# Reshaping a nanobody against Tepidiforma Cas2

The starting design was a nanobody set against the end of a helix and the following strand in Cas2, a CRISPR-associated endoribonuclease from Tepidiforma. Every structure and outcome here was computed, and nothing was measured in an assay.

Target sequence: MDERWYAIAYDIPDNRRREALATWLEGWGERVQRSVFEFQLRPSEFARMLAGIRARIDPAVDQVRVYHLGARGYRSIEVPAGPPARPRPRWFIV

Starting nanobody: QVQLVESGGGLVQPGRSLRLSCAASGYTISFSRMAWYRQAPGKQRELVASIYKYAGPRYADSVKGRFTISRDNGKNTVYLQMNSLKPEDTAVYYCNVGRYRYWGQGTQVTVSS

Co-folded model of the target and the binder:
Amino acid sequence: MDERWYAIAYDIPDNRRREALATWLEGWGERVQRSVFEFQLRPSEFARMLAGIRARIDPAVDQVRVYHLGARGYRSIEVPAGPPARPRPRWFIV
Amino acid sequence: QVQLVESGGGLVQPGRSLRLSCAASGYTISFSRMAWYRQAPGKQRELVASIYKYAGPRYADSVKGRFTISRDNGKNTVYLQMNSLKPEDTAVYYCNVGRYRYWGQGTQVTVSS
């Protein structure tokens, strides 16, 4: 279908709001760093996810950035060191 | 303690089908991202399919249209239906839950004449 690629980074001082947002985002995509997620979503799924972000943040103090990546940008992400959201493949050294 | 047990692997001819199962214990899968990975000899482990709480499933390009990930929350089990198998699908298949936290031991799939 017509899937698009996104990254979301956030800086949320309040522990409870930060945890609530992370839990919401984990239902939609991949946590690649402590406060960075990557997604492959249809536009209707993205709209629903974004609405849930707005419901979970305090816009006076929280910072959330949504990056629209494009398919080429997404496939071209370089990862010089493994993200914390994924185990290192040390048992699979080839 | 969380345990993931994969099953359903085997030796099959090209063009045939297999259904992999991953039964989870000590963990409720309906609330988590679930994924299947595979690793062929001499290659890095690669994501095959993932299923999310809210988003629809996602697939590697090499398996789109042939593989289907699904889950049965009542049985606490995730499945990978693998149709039109090719020699290139030969690998150990691993179940993964809770992002990268829990892995099964793997089940071998061999597609060969």
């Amino acid at each position: 279908m017509d899937e698009r690629w996104y990254a979301i980074a956030y800086d949320i001082p309040d522990n409870r709001r930060r945890e609530a947002l992370a839990t919401w985002l984990e239902g939609w995509g991949e946590r690649v760093q402590r406060s960075v997620f990557e997604f492959q979503l249809r536009p209707s799924e993205f709209a629903r996810m974004l609405a849930g972000i707005r419901a979970r943040i305090d816009p006076a103090v929280d910072q959330v950035r949504v990056y629209h990546l494009g398919a080429r940008g997404y496939r071209s992400i370089e990862v010089p060191a493994g993200p914390p959201a994924r185990p290192r493949p040390r048992w699979f050294i080839v | 303690q969380v345990q993931l047990v994969e099953s359903g692997g085997g030796l099959v001819q090209p063009g045939r089908s297999l259904r992999l199962s991953c039964a989870a214990s000590g963990y409720t899968i309906s609330f988590s991202r679930m994924a299947w990975y595979r690793q062929a000899p001499g290659k890095q482990r690669e994501l095959v399919a993932s299923i999310y709480k809210y988003a629809g499933p996602r697939y590697a390009d090499s398996v789109k249209g042939r593989f289907t990930i699904s889950r049965d929350n009542g049985k606490n089990t995730v499945y990978l239906q693998m149709n039109s198998l090719k020699p290139e699908d030969t690998a150990v298949y691993y179940c993964n839950v809770g992002r990268y936290r829990y892995w099964g031991q793997g089940t071998q799939v061999t597609v060969s004449s």

Residues are numbered sequentially along each chain, without an antibody numbering scheme. In the nanobody's CDR2 loop, Tyr52, Tyr54 and Ala55 covered the target's Trp24 and Gly27 to Gly29. Three binder arginines formed salt bridges: Arg33 with Glu30, Arg58 with Glu3 and Glu45, and Arg99 with Glu26.

Each variant was compared with the parent sequence, the best design up to that point. Substitutions are always in the nanobody, and the residues they touch belong to Cas2.

## CDR2 and the flanking loops

The first variant put phenylalanine in place of Tyr52, which lay on Trp28 and Gly29 and hydrogen-bonded to Glu30, and lysine in place of Arg58, which touched Gln40 besides its two glutamates. By prediction, it probably bound more strongly, and it became the parent sequence. In a shifted pose, Phe52 spanned Gly27 to Glu30, while the binder's Ser50 took up a hydrogen bond to Glu30. Lys58 kept Glu3 and Gln40 but lost Glu45. Glycines leave backbone exposed, which may suit a flat ring, though either substitution could have supplied the gain.

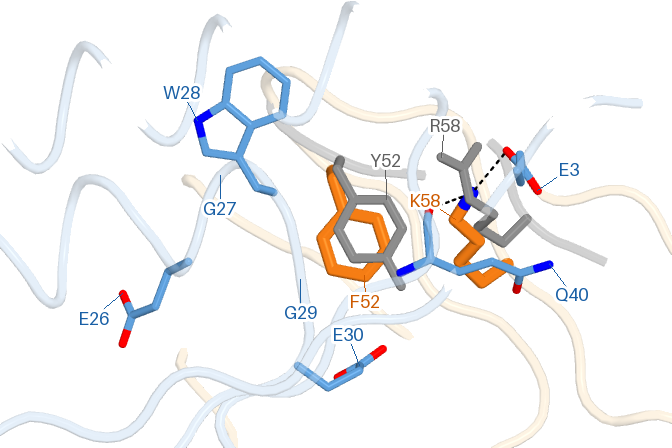
Phenylalanine in place of Tyr52 and lysine in place of Arg58 near Glu3, Gly27 to Glu30 and Gln40, with old side chains gray, new ones orange and target residues blue. Dashes in these pictures mark polar contacts in a single prediction; only those that persist from model to model count as bonds in the text.

Next came asparagine in place of CDR1's Ser32, which touched Glu26, and tyrosine in place of CDR3's Arg99, which now rested on Arg31. Predicted affinity was higher, and both were carried forward. Asn32 added a hydrogen bond to the Thr23 backbone and contact with Gly27, while Tyr99 lay along Arg31 to Arg34. The longer reach at 32 may have helped, as may removing a positive charge beside Arg31.

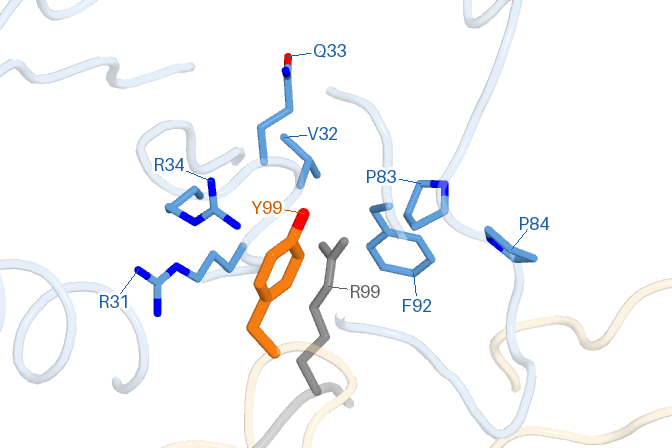
Tyrosine in place of Arg99, beside Arg31, Val32, Gln33 and Arg34.

## Around Trp28 and Glu30

Lysine in place of Ser50, the partner of Glu30, came with serine in place of Lys58, the partner of Glu3 and Gln40. Asparagine also replaced Ala55, which touched Trp28 and made a backbone hydrogen bond with Gly27. This variant might well bind far less tightly, the model suggested. Lys50 formed a salt bridge with Glu30 and Asn55 bonded to the Trp28 and Gln40 backbones, but Ser58 held nothing steadily. The new bonds apparently could not offset those lost.

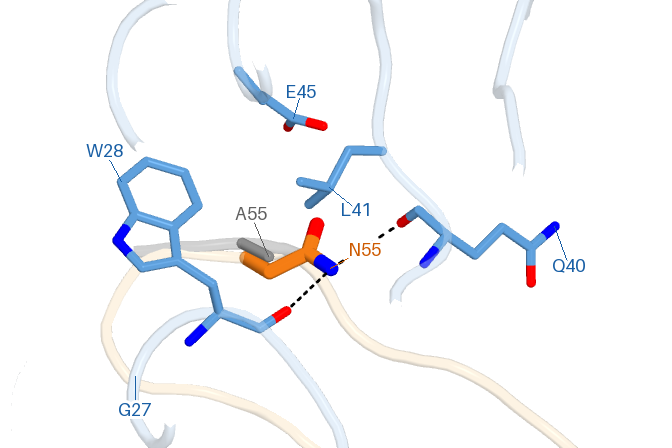
Asparagine in place of Ala55, near Gly27, Trp28, Gln40 and Leu41.

Another variant had methionine in place of Ala55 and glutamine in place of Tyr54, which lay against Trp24, Gly27 and Trp28 and also bonded backbone to backbone with Gly27. It was predicted to bind much less strongly. Gln54 kept the same neighbours, while Met55 reached Leu41 but lost its Gly27 bond as the pose moved. A flexible amide may be a poor substitute for a ring against tryptophans.

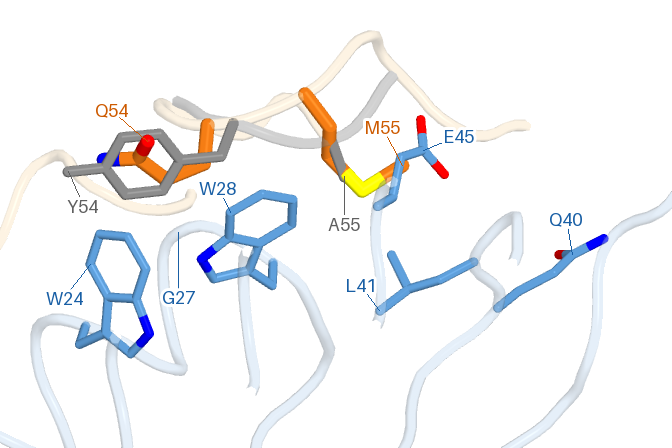
Glutamine in place of Tyr54 and methionine in place of Ala55, by Trp24, Gly27, Trp28 and Leu41.

Arginine in place of Ser50, at Glu30, was paired with tyrosine in place of Lys58, at Glu3 and Gln40. Computed affinity was far lower. Arg50 made a salt bridge with Glu30, but Tyr58 only grazed Pro87. Again, a new charge pair at 50 did not seem to repay the loss of Lys58.

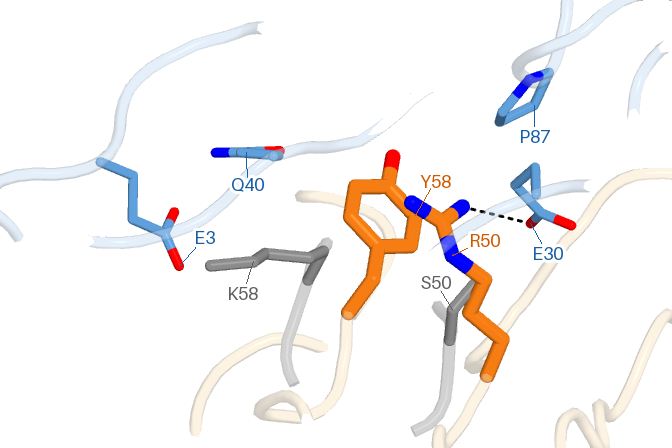
Tyrosine in place of Lys58 and arginine in place of Ser50, with Glu3, Glu30, Gln40 and Pro87.

The next substitutions were arginine in place of Phe52 and lysine in place of Tyr54, the rings covering the helix end, plus phenylalanine in place of Tyr99, along Arg31 to Arg34. The expected binding was much looser, and no reliable pose emerged. Putting two charges on a largely nonpolar patch was a plausible cause.

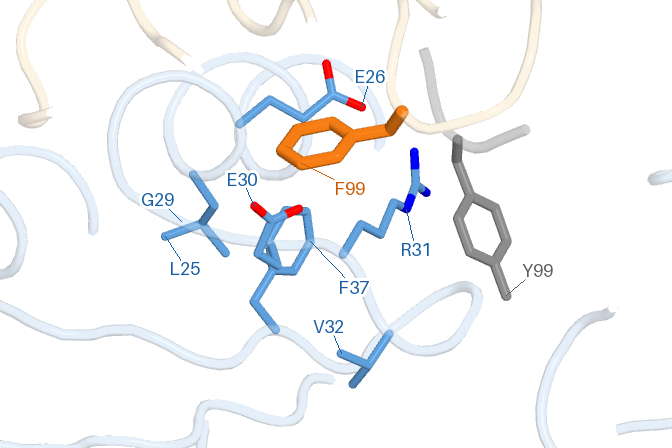
Phenylalanine in place of Tyr99, overlaid on the earlier pose near Glu26, Glu30, Arg31 and Val32.

Arginine in place of Phe52, over Gly27 to Glu30, was also tried with glutamate in place of Ala55, against Trp28. The prediction was for far weaker binding, with no dependable placement. Both substitutions risked burying a charge near Trp28.

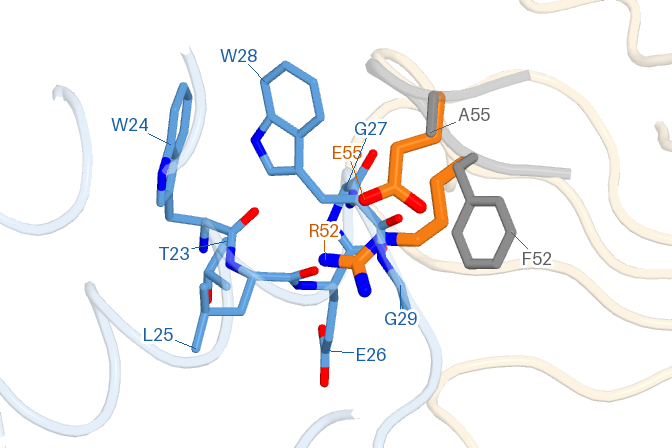
Arginine in place of Phe52 and glutamate in place of Ala55, overlaid on the earlier pose along Thr23 to Gly29.

A further variant put tyrosine in place of Asn32 (at Thr23, Glu26 and Gly27), leucine in place of Tyr54 (at the tryptophans) and tyrosine in place of Lys58 (at Glu3 and Gln40). Its modelled affinity was much lower. The pose was too uncertain for contacts to explain why.

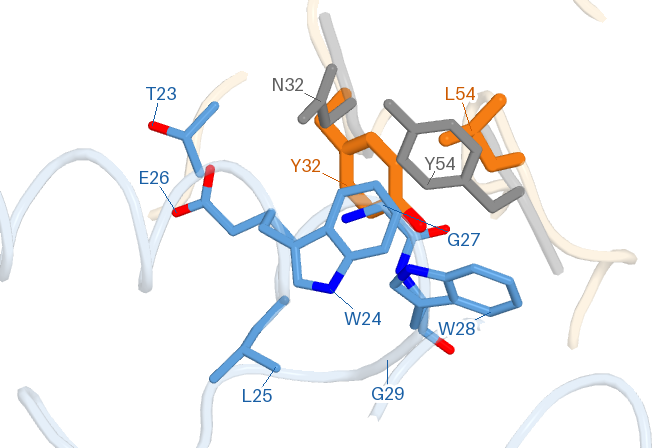
Tyrosine in place of Asn32 and leucine in place of Tyr54, overlaid on the earlier pose along Thr23 to Gly29.

## CDR3 and the strand at Arg31

Serine in place of Tyr99, which lay along Arg31 to Arg34, came with asparagine in place of Tyr100, which touched Pro83, and valine in place of Ile29, which had no steady contact. The model suggested this variant might well bind more tightly, and it became the parent sequence. Ser99 hydrogen-bonded to Glu26 and still touched Arg31, while Val29 and Asn100 made no lasting contacts. The binder's Ala55 lost its Gly27 bond, but framework residues Leu47 and Ala60 gained contacts with Glu30 and Pro87, respectively. A slimmer CDR3 perhaps let the nanobody settle differently.

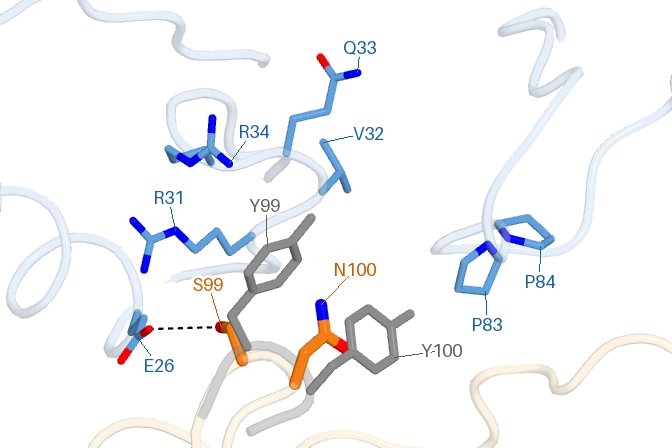
Serine in place of Tyr99 and asparagine in place of Tyr100, near Glu26, Arg31 to Arg34 and Pro83.

## The helix end at Trp24 and Gly27

Valine in place of Tyr54, which touched both tryptophans, was combined with tryptophan in place of Tyr59, which had no steady partner. The computed binding was much weaker. Trp59 found no partner either, and Val54 kept Gly27 and Trp28 but lost Trp24, probably because it was too short.

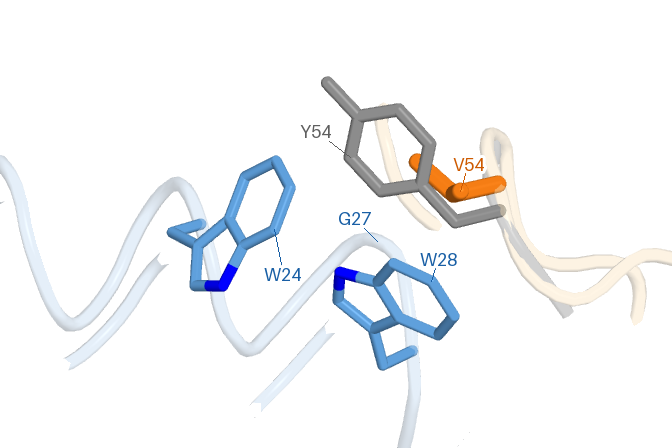
Valine in place of Tyr54, beside Trp24, Gly27 and Trp28.

Three reversions followed: serine in place of Asn32 (at Thr23, Glu26 and Gly27), tyrosine in place of Phe52 (over Gly27 to Glu30) and tyrosine in place of Ser99 (at Glu26 and Arg31). Predicted affinity was lower. Tyr52 regained its Glu30 hydrogen bond and Ser32 kept the one to Thr23, but Ser32 lost Gly27 and Tyr99 lost Glu26. The binder's Leu47 also left Glu30. No single cause stood out.

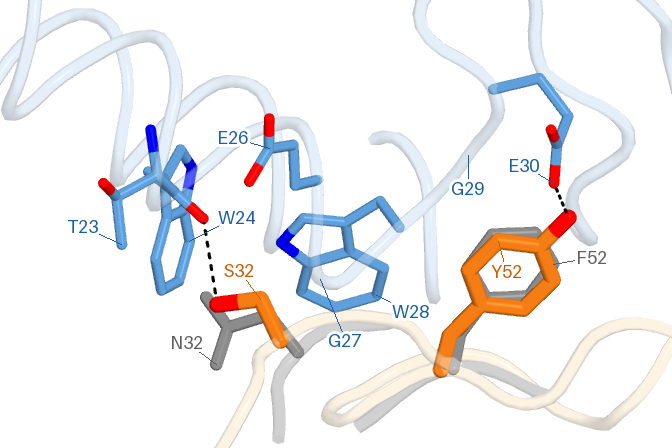
Tyrosine in place of Phe52 and serine in place of Asn32, near Thr23 and Glu26 to Glu30.

Leucine then went in place of both Phe52 and Tyr54, the rings spanning Trp24 and Gly27 to Glu30. In the model, this variant might well bind less tightly. Leu54 kept its neighbours, but Leu52 touched only Trp28 and Gly29. Branched side chains likely covered this surface less fully than rings.

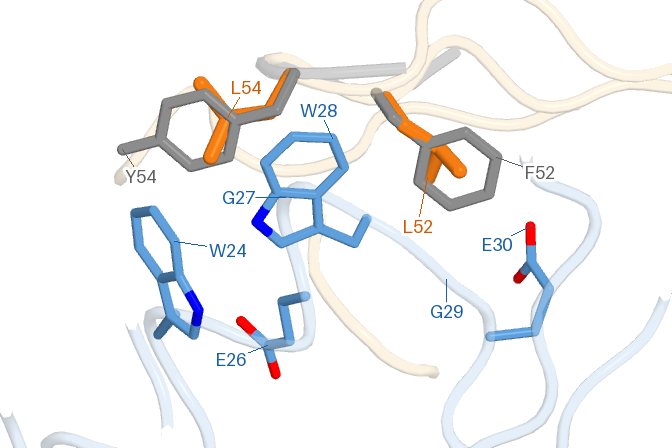
Leucines in place of Phe52 and Tyr54, against Trp24 and Gly27 to Glu30.

Over the same patch, tryptophan in place of Phe52 was paired with phenylalanine in place of Tyr54. Binding was predicted to be far weaker. Both rings kept their neighbours, but the pose shifted. Despite some new CDR2 contacts, the binder's Asn32 lost its Thr23 bond and Arg33 its salt bridge with Glu30. The larger ring may have displaced CDR1, although the missing hydroxyl at 54 could also have mattered.

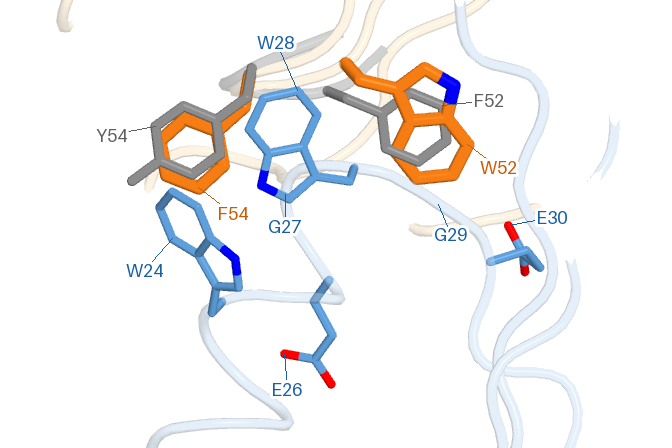
Tryptophan in place of Phe52 and phenylalanine in place of Tyr54, against Trp24 and Gly27 to Glu30.

## From Trp28 across to Gln40 and Glu3

Leucine in place of Ala55, which touched Trp28, came with asparagine in place of Ser30, which had no steady contact. Modelled affinity was lower. Asn30 remained unengaged. Leu55 reached Leu41 and Glu45, but the binder's Lys58 stopped packing against Gln40, as it had with Met55. Bulk here may have crowded the loop.

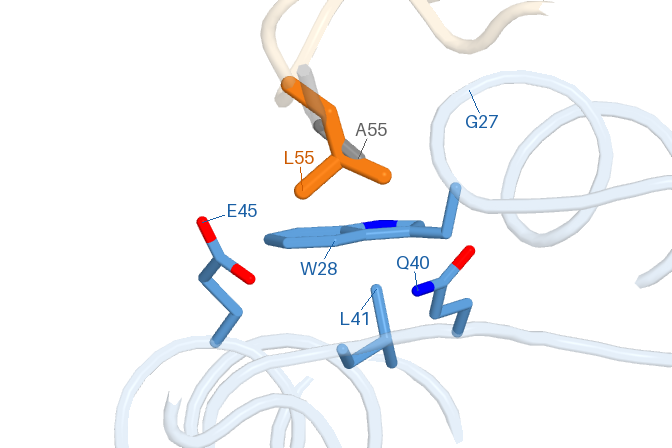
Leucine in place of Ala55, near Trp28, Gln40, Leu41 and Glu45.

Another combination put tyrosine in place of Phe52, lysine in place of Tyr54 and serine in place of Ala55, all of which touched Trp28. Much looser binding was expected, and the complex had no trustworthy pose. Making all three more polar may have spoiled the packing.

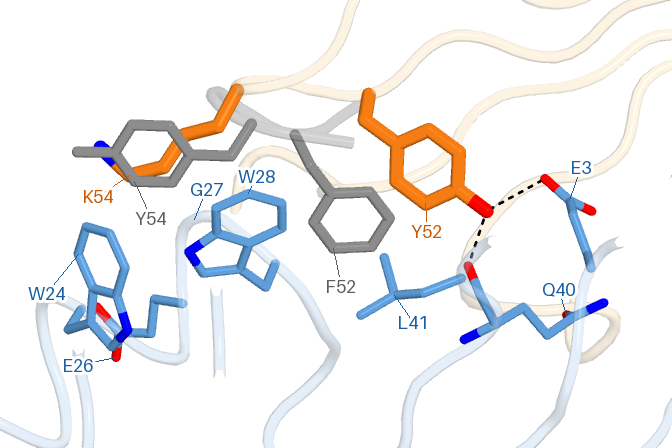
Tyrosine in place of Phe52 and lysine in place of Tyr54, near Trp24, Gly27 and Trp28.

Serine in place of Asn32, at Thr23, Glu26 and Gly27, was joined by aspartate in place of Lys58, at Glu3 and Gln40. Predicted binding was far weaker, again without a convincing pose. Aspartate facing Glu3 would likely turn attraction into repulsion.

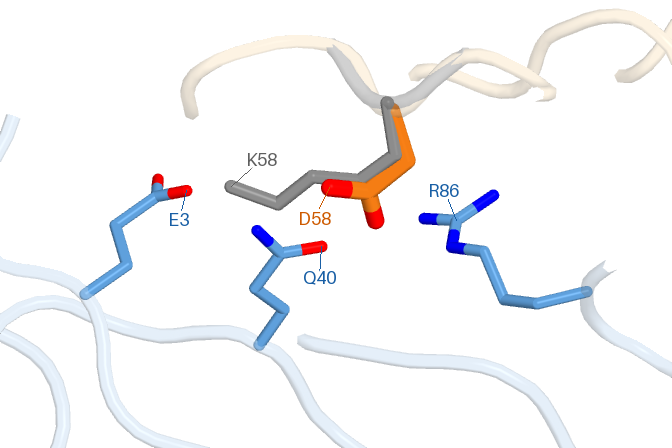
Aspartate in place of Lys58, overlaid on the earlier pose near Glu3, Gln40 and Arg86.

## The interface as a whole

The best design carried Val29, Asn32, Phe52, Lys58, Ser99 and Asn100. It was predicted to bind far better than the start, with a confidently modelled interface.

Final nanobody: QVQLVESGGGLVQPGRSLRLSCAASGYTVSFNRMAWYRQAPGKQRELVASIFKYAGPKYADSVKGRFTISRDNGKNTVYLQMNSLKPEDTAVYYCNVGSNRYWGQGTQVTVSS

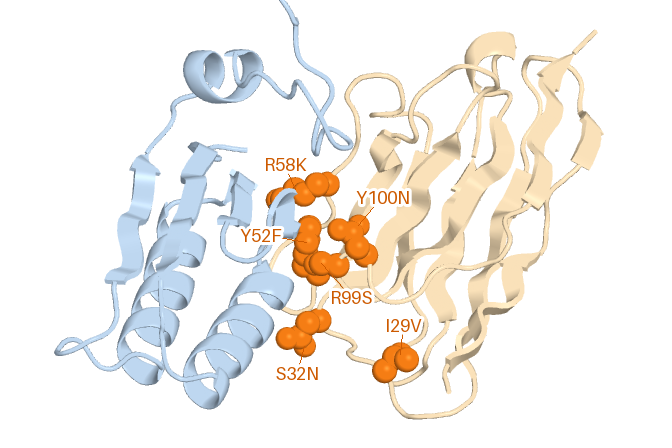
The final complex, with Cas2 pale blue, the nanobody pale orange and side chains that differ from the start as orange spheres.

No substitution was tested alone, so the preferences are inferred from combinations. The predictions favored an aromatic core in CDR2, with Phe52 over the target's Gly27 to Glu30, Tyr54 against Trp24 and Trp28, and a small Ala55 beside them. Around that core they favored Lys58 for Glu3 and Gln40, Arg33 and Ser50 for Glu30, and Asn32 for the Thr23 backbone. In CDR3 they preferred a small polar Ser99 at Glu26, accompanied by Asn100.

The predictions disfavored variants with charges at binder positions 52, 54 or 55, tryptophan at 52, extra bulk at 50 or 55, or no positive charge at 58. Added contacts did not reliably help when they came at the expense of existing ones.